# Editing a nanobody against a DUF3024 protein

The target is a DUF3024 domain-containing protein from Paenibacillus.

Target sequence: MDDFTKKRIQKIMDHYTENAVPEHVKSQMKISYKIRGNHVTLIEERQAFQSDKWVQLPVAQFRMDEKVWKVYWQDSKGKWYYIDDIDPNEDFETQLKIVDEGHNGMFWG

Starting nanobody, numbered sequentially along the chain: EVQLVESGGGLVQPGGSLRLSCTASGMKARIDTMGWYRQAPGNQRELAATISFDGRTNYADSVKGRFTISRDKNTVYLQMNSLKPEDTAVYYCHLVLFYRDGSFSSYWGQGTQVTVSS

Co-folded model of the target and the binder:
Amino acid sequence: MDDFTKKRIQKIMDHYTENAVPEHVKSQMKISYKIRGNHVTLIEERQAFQSDKWVQLPVAQFRMDEKVWKVYWQDSKGKWYYIDDIDPNEDFETQLKIVDEGHNGMFWG
Amino acid sequence: EVQLVESGGGLVQPGGSLRLSCTASGMKARIDTMGWYRQAPGNQRELAATISFDGRTNYADSVKGRFTISRDKNTVYLQMNSLKPEDTAVYYCHLVLFYRDGSFSSYWGQGTQVTVSS
Repeated sequence: MDDFTKKRIQKIMDHYTENAVPEHVKSQMKISYKIRGNHVTLIEERQAFQSDKWVQLPVAQFRMDEKVWKVYWQDSKGKWYYIDDIDPNEDFETQLKIVDEGHNGMFWG
Repeated sequence: EVQLVESGGGLVQPGGSLRLSCTASGMKARIDTMGWYRQAPGNQRELAATISFDGRTNYADSVKGRFTISRDKNTVYLQMNSLKPEDTAVYYCHLVLFYRDGSFSSYWGQGTQVTVSS
């Protein structure tokens, strides 16, 4: 994706992840993201029980195809699948909101 | 709303096998732990097996080596091999959610009967 779009996505995701959990929870859980090419991966991180290790739990992946964002879901084997019942959309924040709301428990399970 | 749908119980001879499954739906929070508890008549409900978000498993001593818990996203499975009459119980699916506000909640299935009898 171009630099203008990447910077816009970074601003959206920085704000979202900074405000995803209250301060007192951040020692146990955080929401983070990664950008690789046209892919934006939303990640939940949790501290493992009685450990200083953090487990990364992918939530969703947003893929830009031309001018639209498609939402992908990851199976238990780590493979990403396109989600047919979430329409592609030019507005990234619309797609982020759908994932944030859980889509009937699909993303936060 | 959160729902748990259990299946796989039944009647089996000693030495036989059964596979339980439980599918969770309607969550708005990450699954922290899923598992199976069991209750025989006249007894308290006791842990059989659990699996946490980080893949760590926990088994009752009485089932170690015979039962295997696994999870595929919102579905938990209990493979029960080498079944004994003392495994006869109602098996309850258990779900623990961890919310972004730091709170936990738990949910129980309806239970499925497992009977091991000759």

All structures and outcomes here come from computational prediction, not from measurement.

## Design 1

Problem: In the starting binder, our first reference, CDR1's R30 packs against target E44, L57, W108 and G109, forms a salt bridge with E44, and hydrogen-bonds to the L57 and G109 backbones. What does R30->L do?

Solution: The edit is predicted to be deleterious and is dropped. Leucine still touches E44, W108 and G109 and gains a main-chain hydrogen bond with W108, but loses L57 and the salt bridge. The site probably favors a longer side chain with a hydrogen-bonding tip.

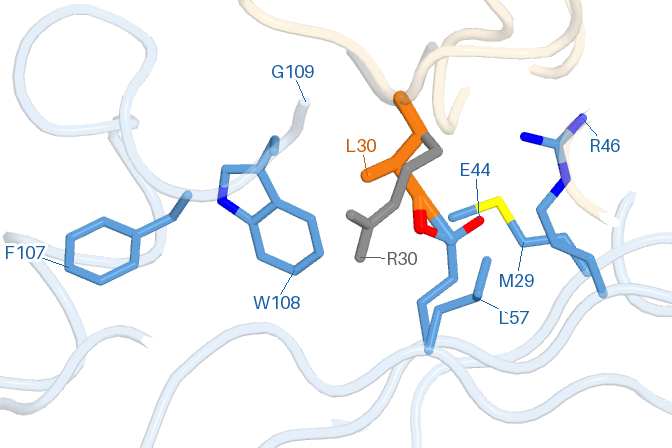
R30->L, with the old side chain gray, the new one orange, and target residues including E44, L57 and W108 blue. Throughout, dashed lines are the polar contacts of just the one model drawn; the discussion ignores those that don't recur across predictions.

## Design 2

Problem: Binder D54 in CDR2 grazes target A48, F49 and V55. In CDR3, F98 rests on target Q28, M29 and R46, while D101's backbone hydrogen-bonds to H24. Binder R100 hydrogen-bonds to target Y16, pairs with D100 and packs against V21, M29 and W108. How does D54->Y + F98->Y + R100->I + D101->H fare?

Solution: It comes out far behind in the prediction, with no reliable binding pose. Isoleucine cannot supply R100's polar bonds, a plausible cause, though no edit is isolated.

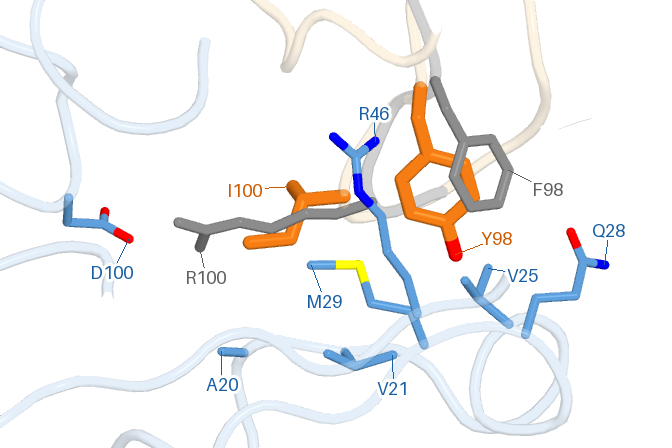
R100->I and F98->Y near target V21, M29, R46 and D100.

## Design 3

Problem: Binder R30 reaches target E44 and the L57 and G109 backbones. What follows from R30->K, which keeps the charge?

Solution: Lysine is expected to enhance affinity, and this design becomes the reference. K30 packs against target E44, L57 and W108 and hydrogen-bonds to the F107 and G109 backbones, while its own backbone bonds to R46 and W108. Binder A29, D54 and F98 gain hydrogen bonds too. These additions apparently outweigh several losses, including the salt bridges to target E44 and R46.

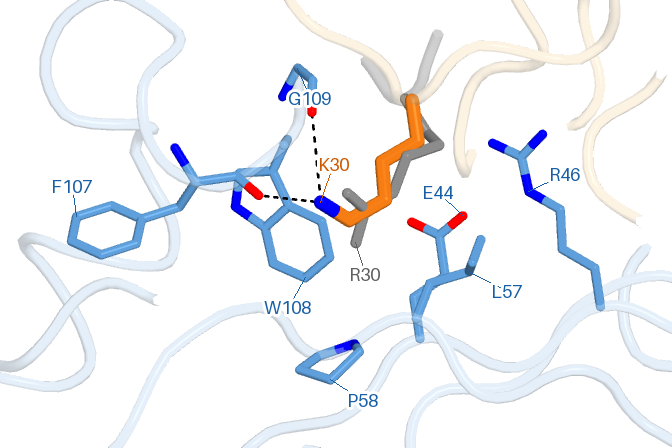
R30->K among target E44, R46, L57, F107 and G109.

## Design 4

Problem: Binder F98 lies against target Q28, M29 and R46, with its backbone now bonded to R46. Can F98->I fill the same role?

Solution: The edit is predicted to destabilize the complex severely, leaving the binder's placement uncertain. Isoleucine is hydrophobic too, but branches right beside the backbone, which may spoil the fit or distort CDR3.

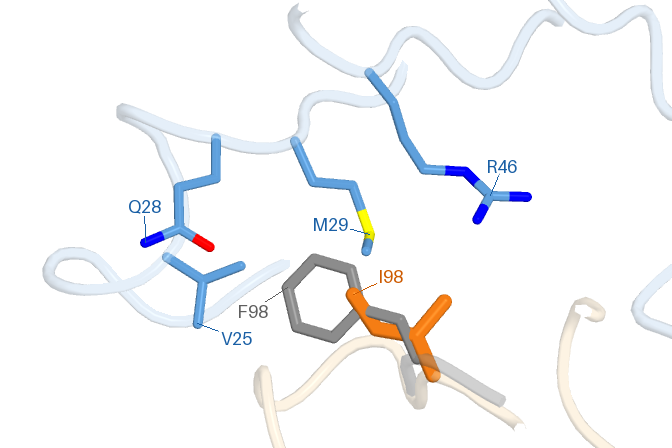
F98->I beside target Q28, M29 and R46.

## Design 5

Problem: Binder M27 in CDR1 packs against the target's last residue, G109. What happens with M27->H?

Solution: The edit is predicted to boost binding and joins K30 in the reference. H27 lies against target G105 and W108. Next door, binder G26 gains hydrogen bonds to target N104 and K28 meets E101, although A29 and K30 lose their main-chain bonds to W108. The compact ring may help seat CDR1 along the target's C-terminal loop.

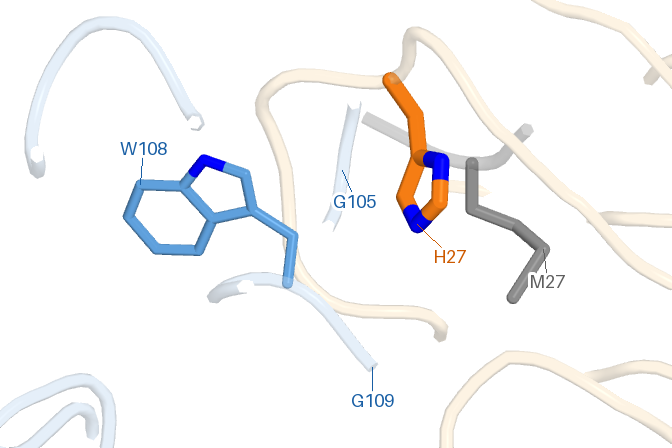
M27->H near target G105, W108 and G109.

## Design 6

Problem: In CDR1, binder I31 packs against target G109 and shares a main-chain hydrogen bond with W108. What is the effect of I31->D?

Solution: The prediction puts it far behind and finds no trustworthy pose. A short, charged side chain probably cannot replace isoleucine's nonpolar packing, which may also hold the backbone in position.

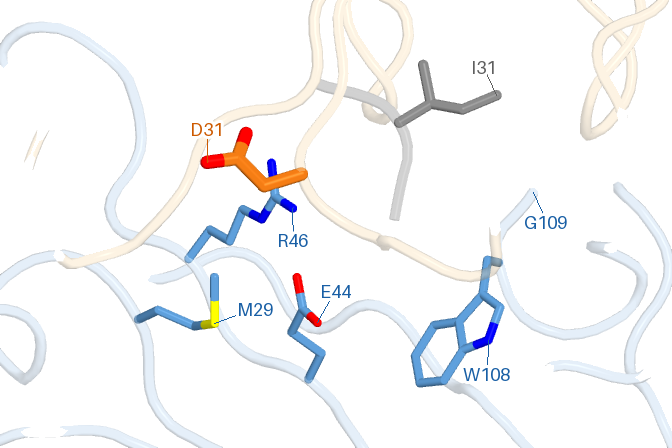
I31->D, overlaid on the reference pose near target W108 and G109.

## Design 7

Problem: Binder F98 sits on target Q28, M29 and R46. Binder D54 only brushes the target around F49, as do D101 and G102 around V25. Where does D54->N + F98->I + D101->E + G102->A land?

Solution: The combination is predicted to be strongly deleterious, with no convincing complex. F98->I did the same alone and could account for this, so we learn little about the other edits.

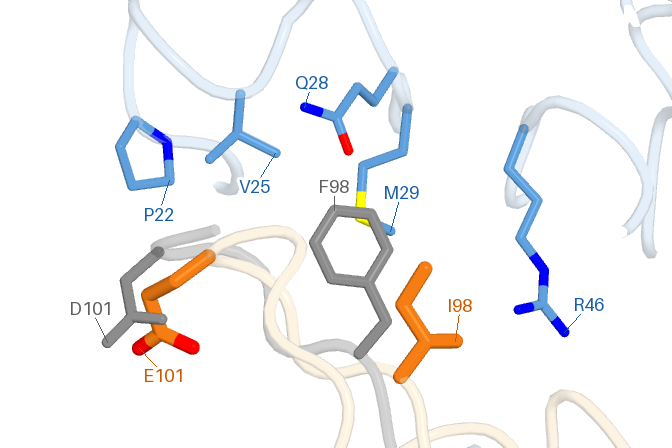
F98->I and D101->E near target P22, V25, M29 and R46.

## Design 8

Problem: In the reference, CDR1's D32 again forms a salt bridge with target R46. How does the similarly shaped replacement D32->N behave?

Solution: It is expected to reduce affinity sharply, and no dependable pose emerges. Asparagine keeps the size but removes the charge, suggesting that an acid opposite R46 matters in this reference.

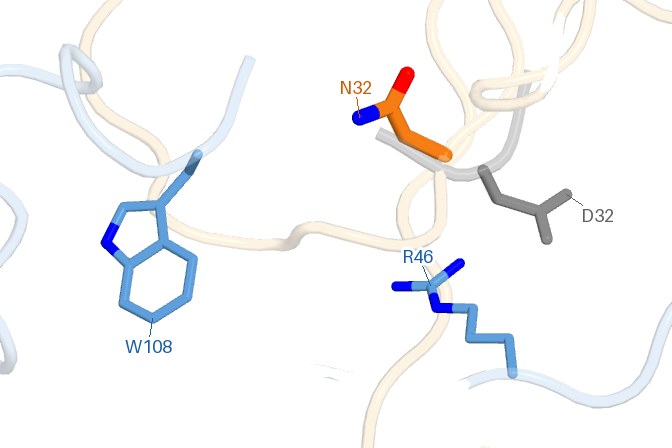
D32->N, overlaid on the reference pose near target R46 and W108.

## Design 9

Problem: Binder K28 touches target E101, K30 lies among E44, L57, V59 and W108, and D54 skims F49. Binder R100 bonds to target Y16 and D100. What about K28->V + K30->R + D54->I + R100->W?

Solution: These edits are predicted to diminish binding greatly, and the binder has no clear placement. Removing positive charges beside target D100 and E101 may be responsible, but the effects cannot be separated.

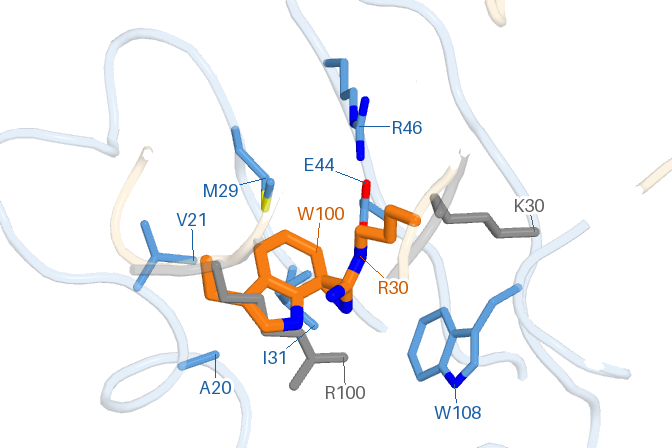
R100->W and K30->R, overlaid on the reference pose near target V21, M29, E44 and W108.

## Design 10

Problem: Binder K30 hydrogen-bonds to the backbones of target P58, F107 and G109, and CDR2's F53 covers R46, V55 and L57. Binder A29 and Y99 hardly reach target W108 and M29, respectively. What does A29->S + K30->R + F53->W + Y99->R give?

Solution: The set is predicted to stabilize the complex, and all four edits enter the reference. R30 restores the salt bridge to target E44 and bonds to the L57 and P58 backbones. W53 covers the same residues with a larger ring, while S29 and R99 remain peripheral. Binder H27 gains a bond to target G105's backbone, and R100 regains W108. The salt bridge and broader ring may help, but no single edit can be credited.

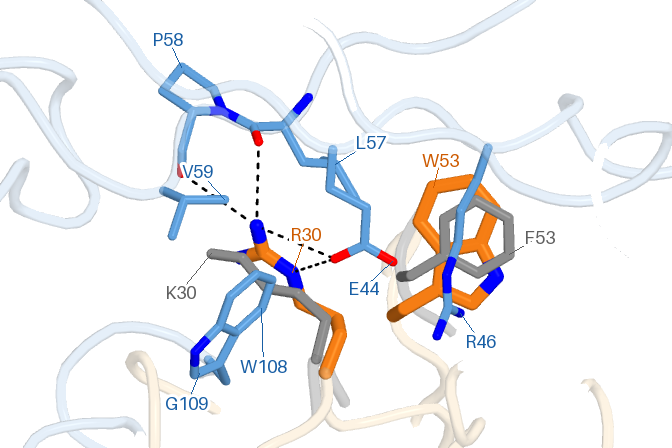
K30->R and F53->W near target E44, R46, L57 and P58.

## Design 11

Problem: Binder H27 packs against and hydrogen-bonds to target G105 and W108, and K28 touches E101. Binder W53 and F98 both contact target R46. How does H27->M + K28->I + W53->F + F98->I compare?

Solution: It falls far behind in the prediction, without a credible pose. Methionine gives up histidine's hydrogen bonds, but F98->I may be enough to explain the drop, so the value of W53 stays unresolved.

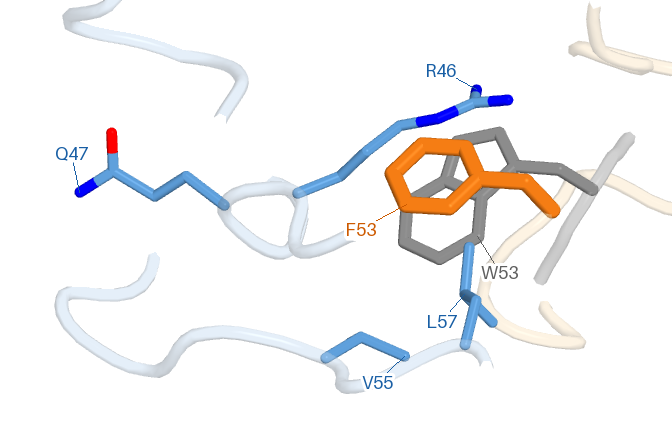
W53->F beside target R46, V55 and L57.

## Design 12

Problem: Binder H27 and K28 line the target's C-terminal region, S29 grazes W108, and F98 meets Q28, M29 and R46. With W53 retained, what does H27->M + K28->I + S29->A + F98->I do?

Solution: A large loss of affinity is expected, and the pose is again uncertain. Keeping W53 does not rescue the three edits shared with Design 11, among which F98->I remains a likely cause.

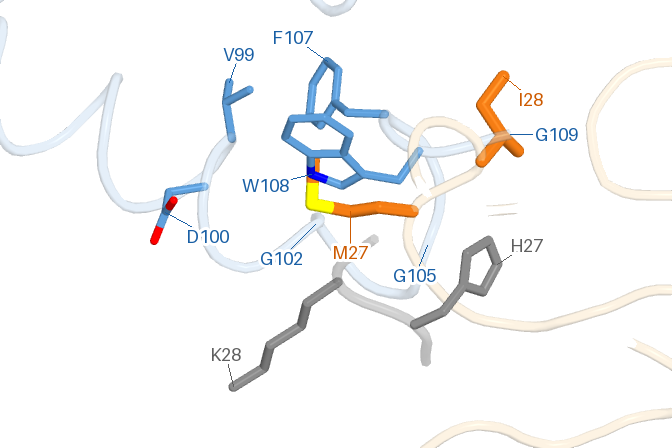
H27->M and K28->I, overlaid on the reference pose near target D100, G105 and W108.

## Design 13

Problem: Binder F98 still packs against target Q28, M29 and R46. What is the result of F98->L?

Solution: The edit is predicted to be neutral, so the reference keeps F98. Leucine holds target M29 and R46 but loses Q28, and binder H27, R30 and R100 each shed a contact. An aromatic ring thus seems optional. Leucine, like phenylalanine, branches farther from the backbone than isoleucine, so shape probably matters.

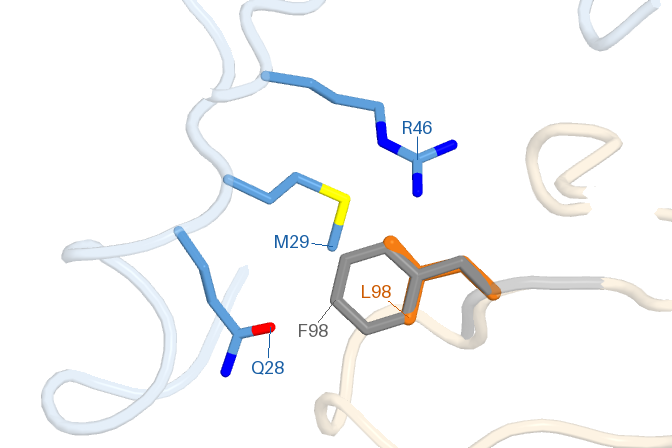
F98->L beside target Q28, M29 and R46.

## Design 14

Problem: Binder I31 retains its packing against target G109 and its main-chain bond to W108. What happens with the polar but uncharged I31->Q?

Solution: Glutamine is predicted to be highly deleterious, yielding no well-defined pose. Since aspartate fared similarly, the likelier issue is the loss of a branched, nonpolar side chain rather than charge alone.

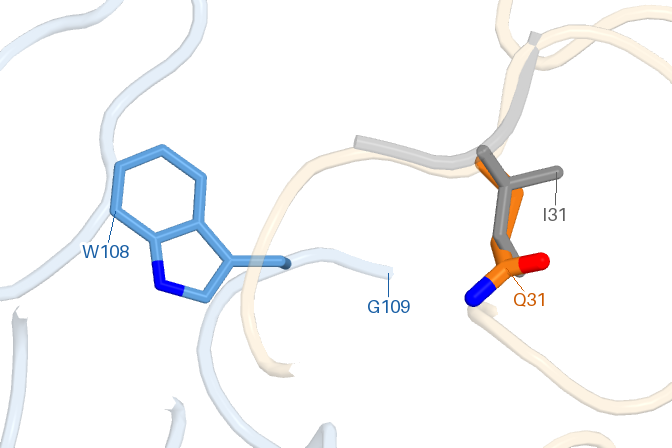
I31->Q, overlaid on the reference pose near target W108 and G109.

## Design 15

Problem: In CDR2, binder R56 packs against target F49, which D54 just brushes. Binder R100 bonds to target Y16 and D100, while D101 skims P22, H24 and V25. What comes of D54->H + R56->D + R100->K + D101->L?

Solution: The set is predicted to destabilize the complex heavily, with no reliable arrangement of the chains. Lysine may not reproduce arginine's network of bonds, and aspartate is a poor partner for F49's ring, but neither explanation is tested alone.

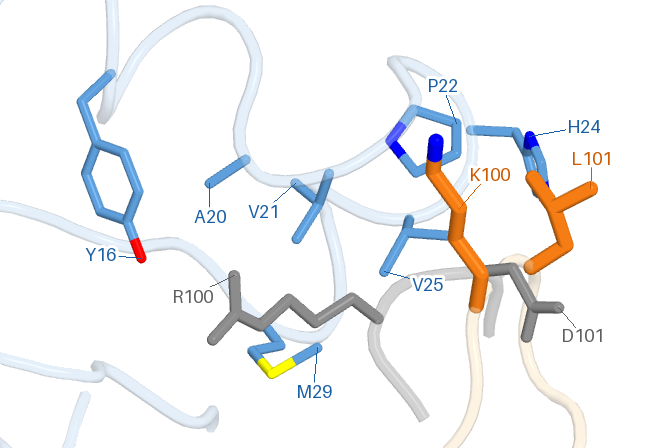
R100->K and D101->L, overlaid on the reference pose near target Y16, V21, H24 and M29.

## Design 16

Problem: Binder K28 in CDR1 rests against target E101. What does K28->Y do?

Solution: Tyrosine is predicted to diminish binding drastically, and the pose becomes uncertain. One packing contact does not readily explain so large a change. A flexible, positive side chain may suit this acidic neighborhood better than a bulky ring.

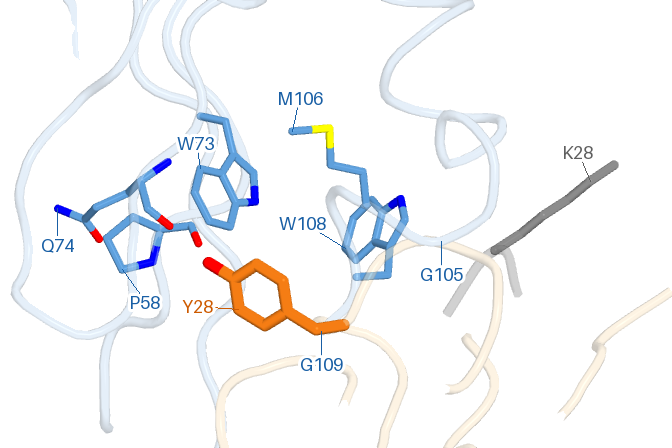
K28->Y, overlaid on the reference pose near target W73, G105, M106 and W108.

## What the predictions favor

The best is Design 10, which comes out far ahead of the start in the prediction and has a confidently modelled interface. Its net edits are M27->H + A29->S + F53->W + Y99->R, with position 30 back at arginine.

Final sequence: EVQLVESGGGLVQPGGSLRLSCTASGHKSRIDTMGWYRQAPGNQRELAATISWDGRTNYADSVKGRFTISRDKNTVYLQMNSLKPEDTAVYYCHLVLFRRDGSFSSYWGQGTQVTVSS

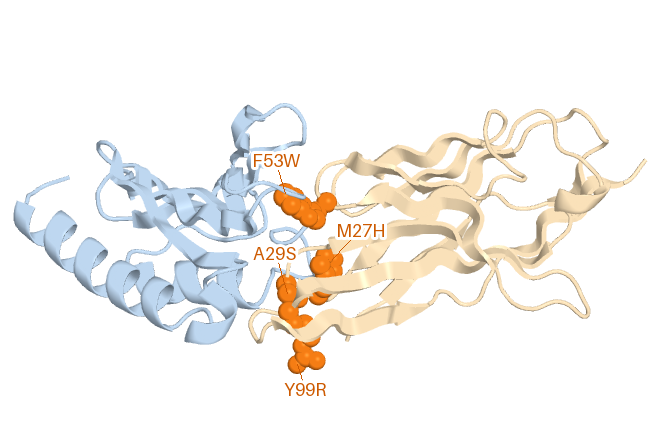
The final complex, with the target pale blue, the binder pale orange, and side chains that differ from the start as orange spheres.

The predictions favor a CDR1 fitted along the target's C-terminal loop. That means histidine at binder position 27 against target G105 and W108, lysine at 28 beside E101, and nonpolar isoleucine at 31 against G109. Position 30 suits a long, positive side chain, arginine or lysine, that reaches E44 and nearby backbone.

Around target R46, the favored binder has an acid at 32, an aromatic ring at 53, and phenylalanine or leucine at 98, which also covers target M29. Binder R100 links target Y16 and D100 and looks worth keeping, although it is only ever replaced alongside other edits. Binder R56 against target F49, and framework residues 72 to 74 near target W73 to S76 and G105, complete the modelled interface.

The edits to avoid in the binder, according to the predictions, are tyrosine at 28, leucine at 30, polar replacements at 31, loss of the charge at 32, and isoleucine at 98.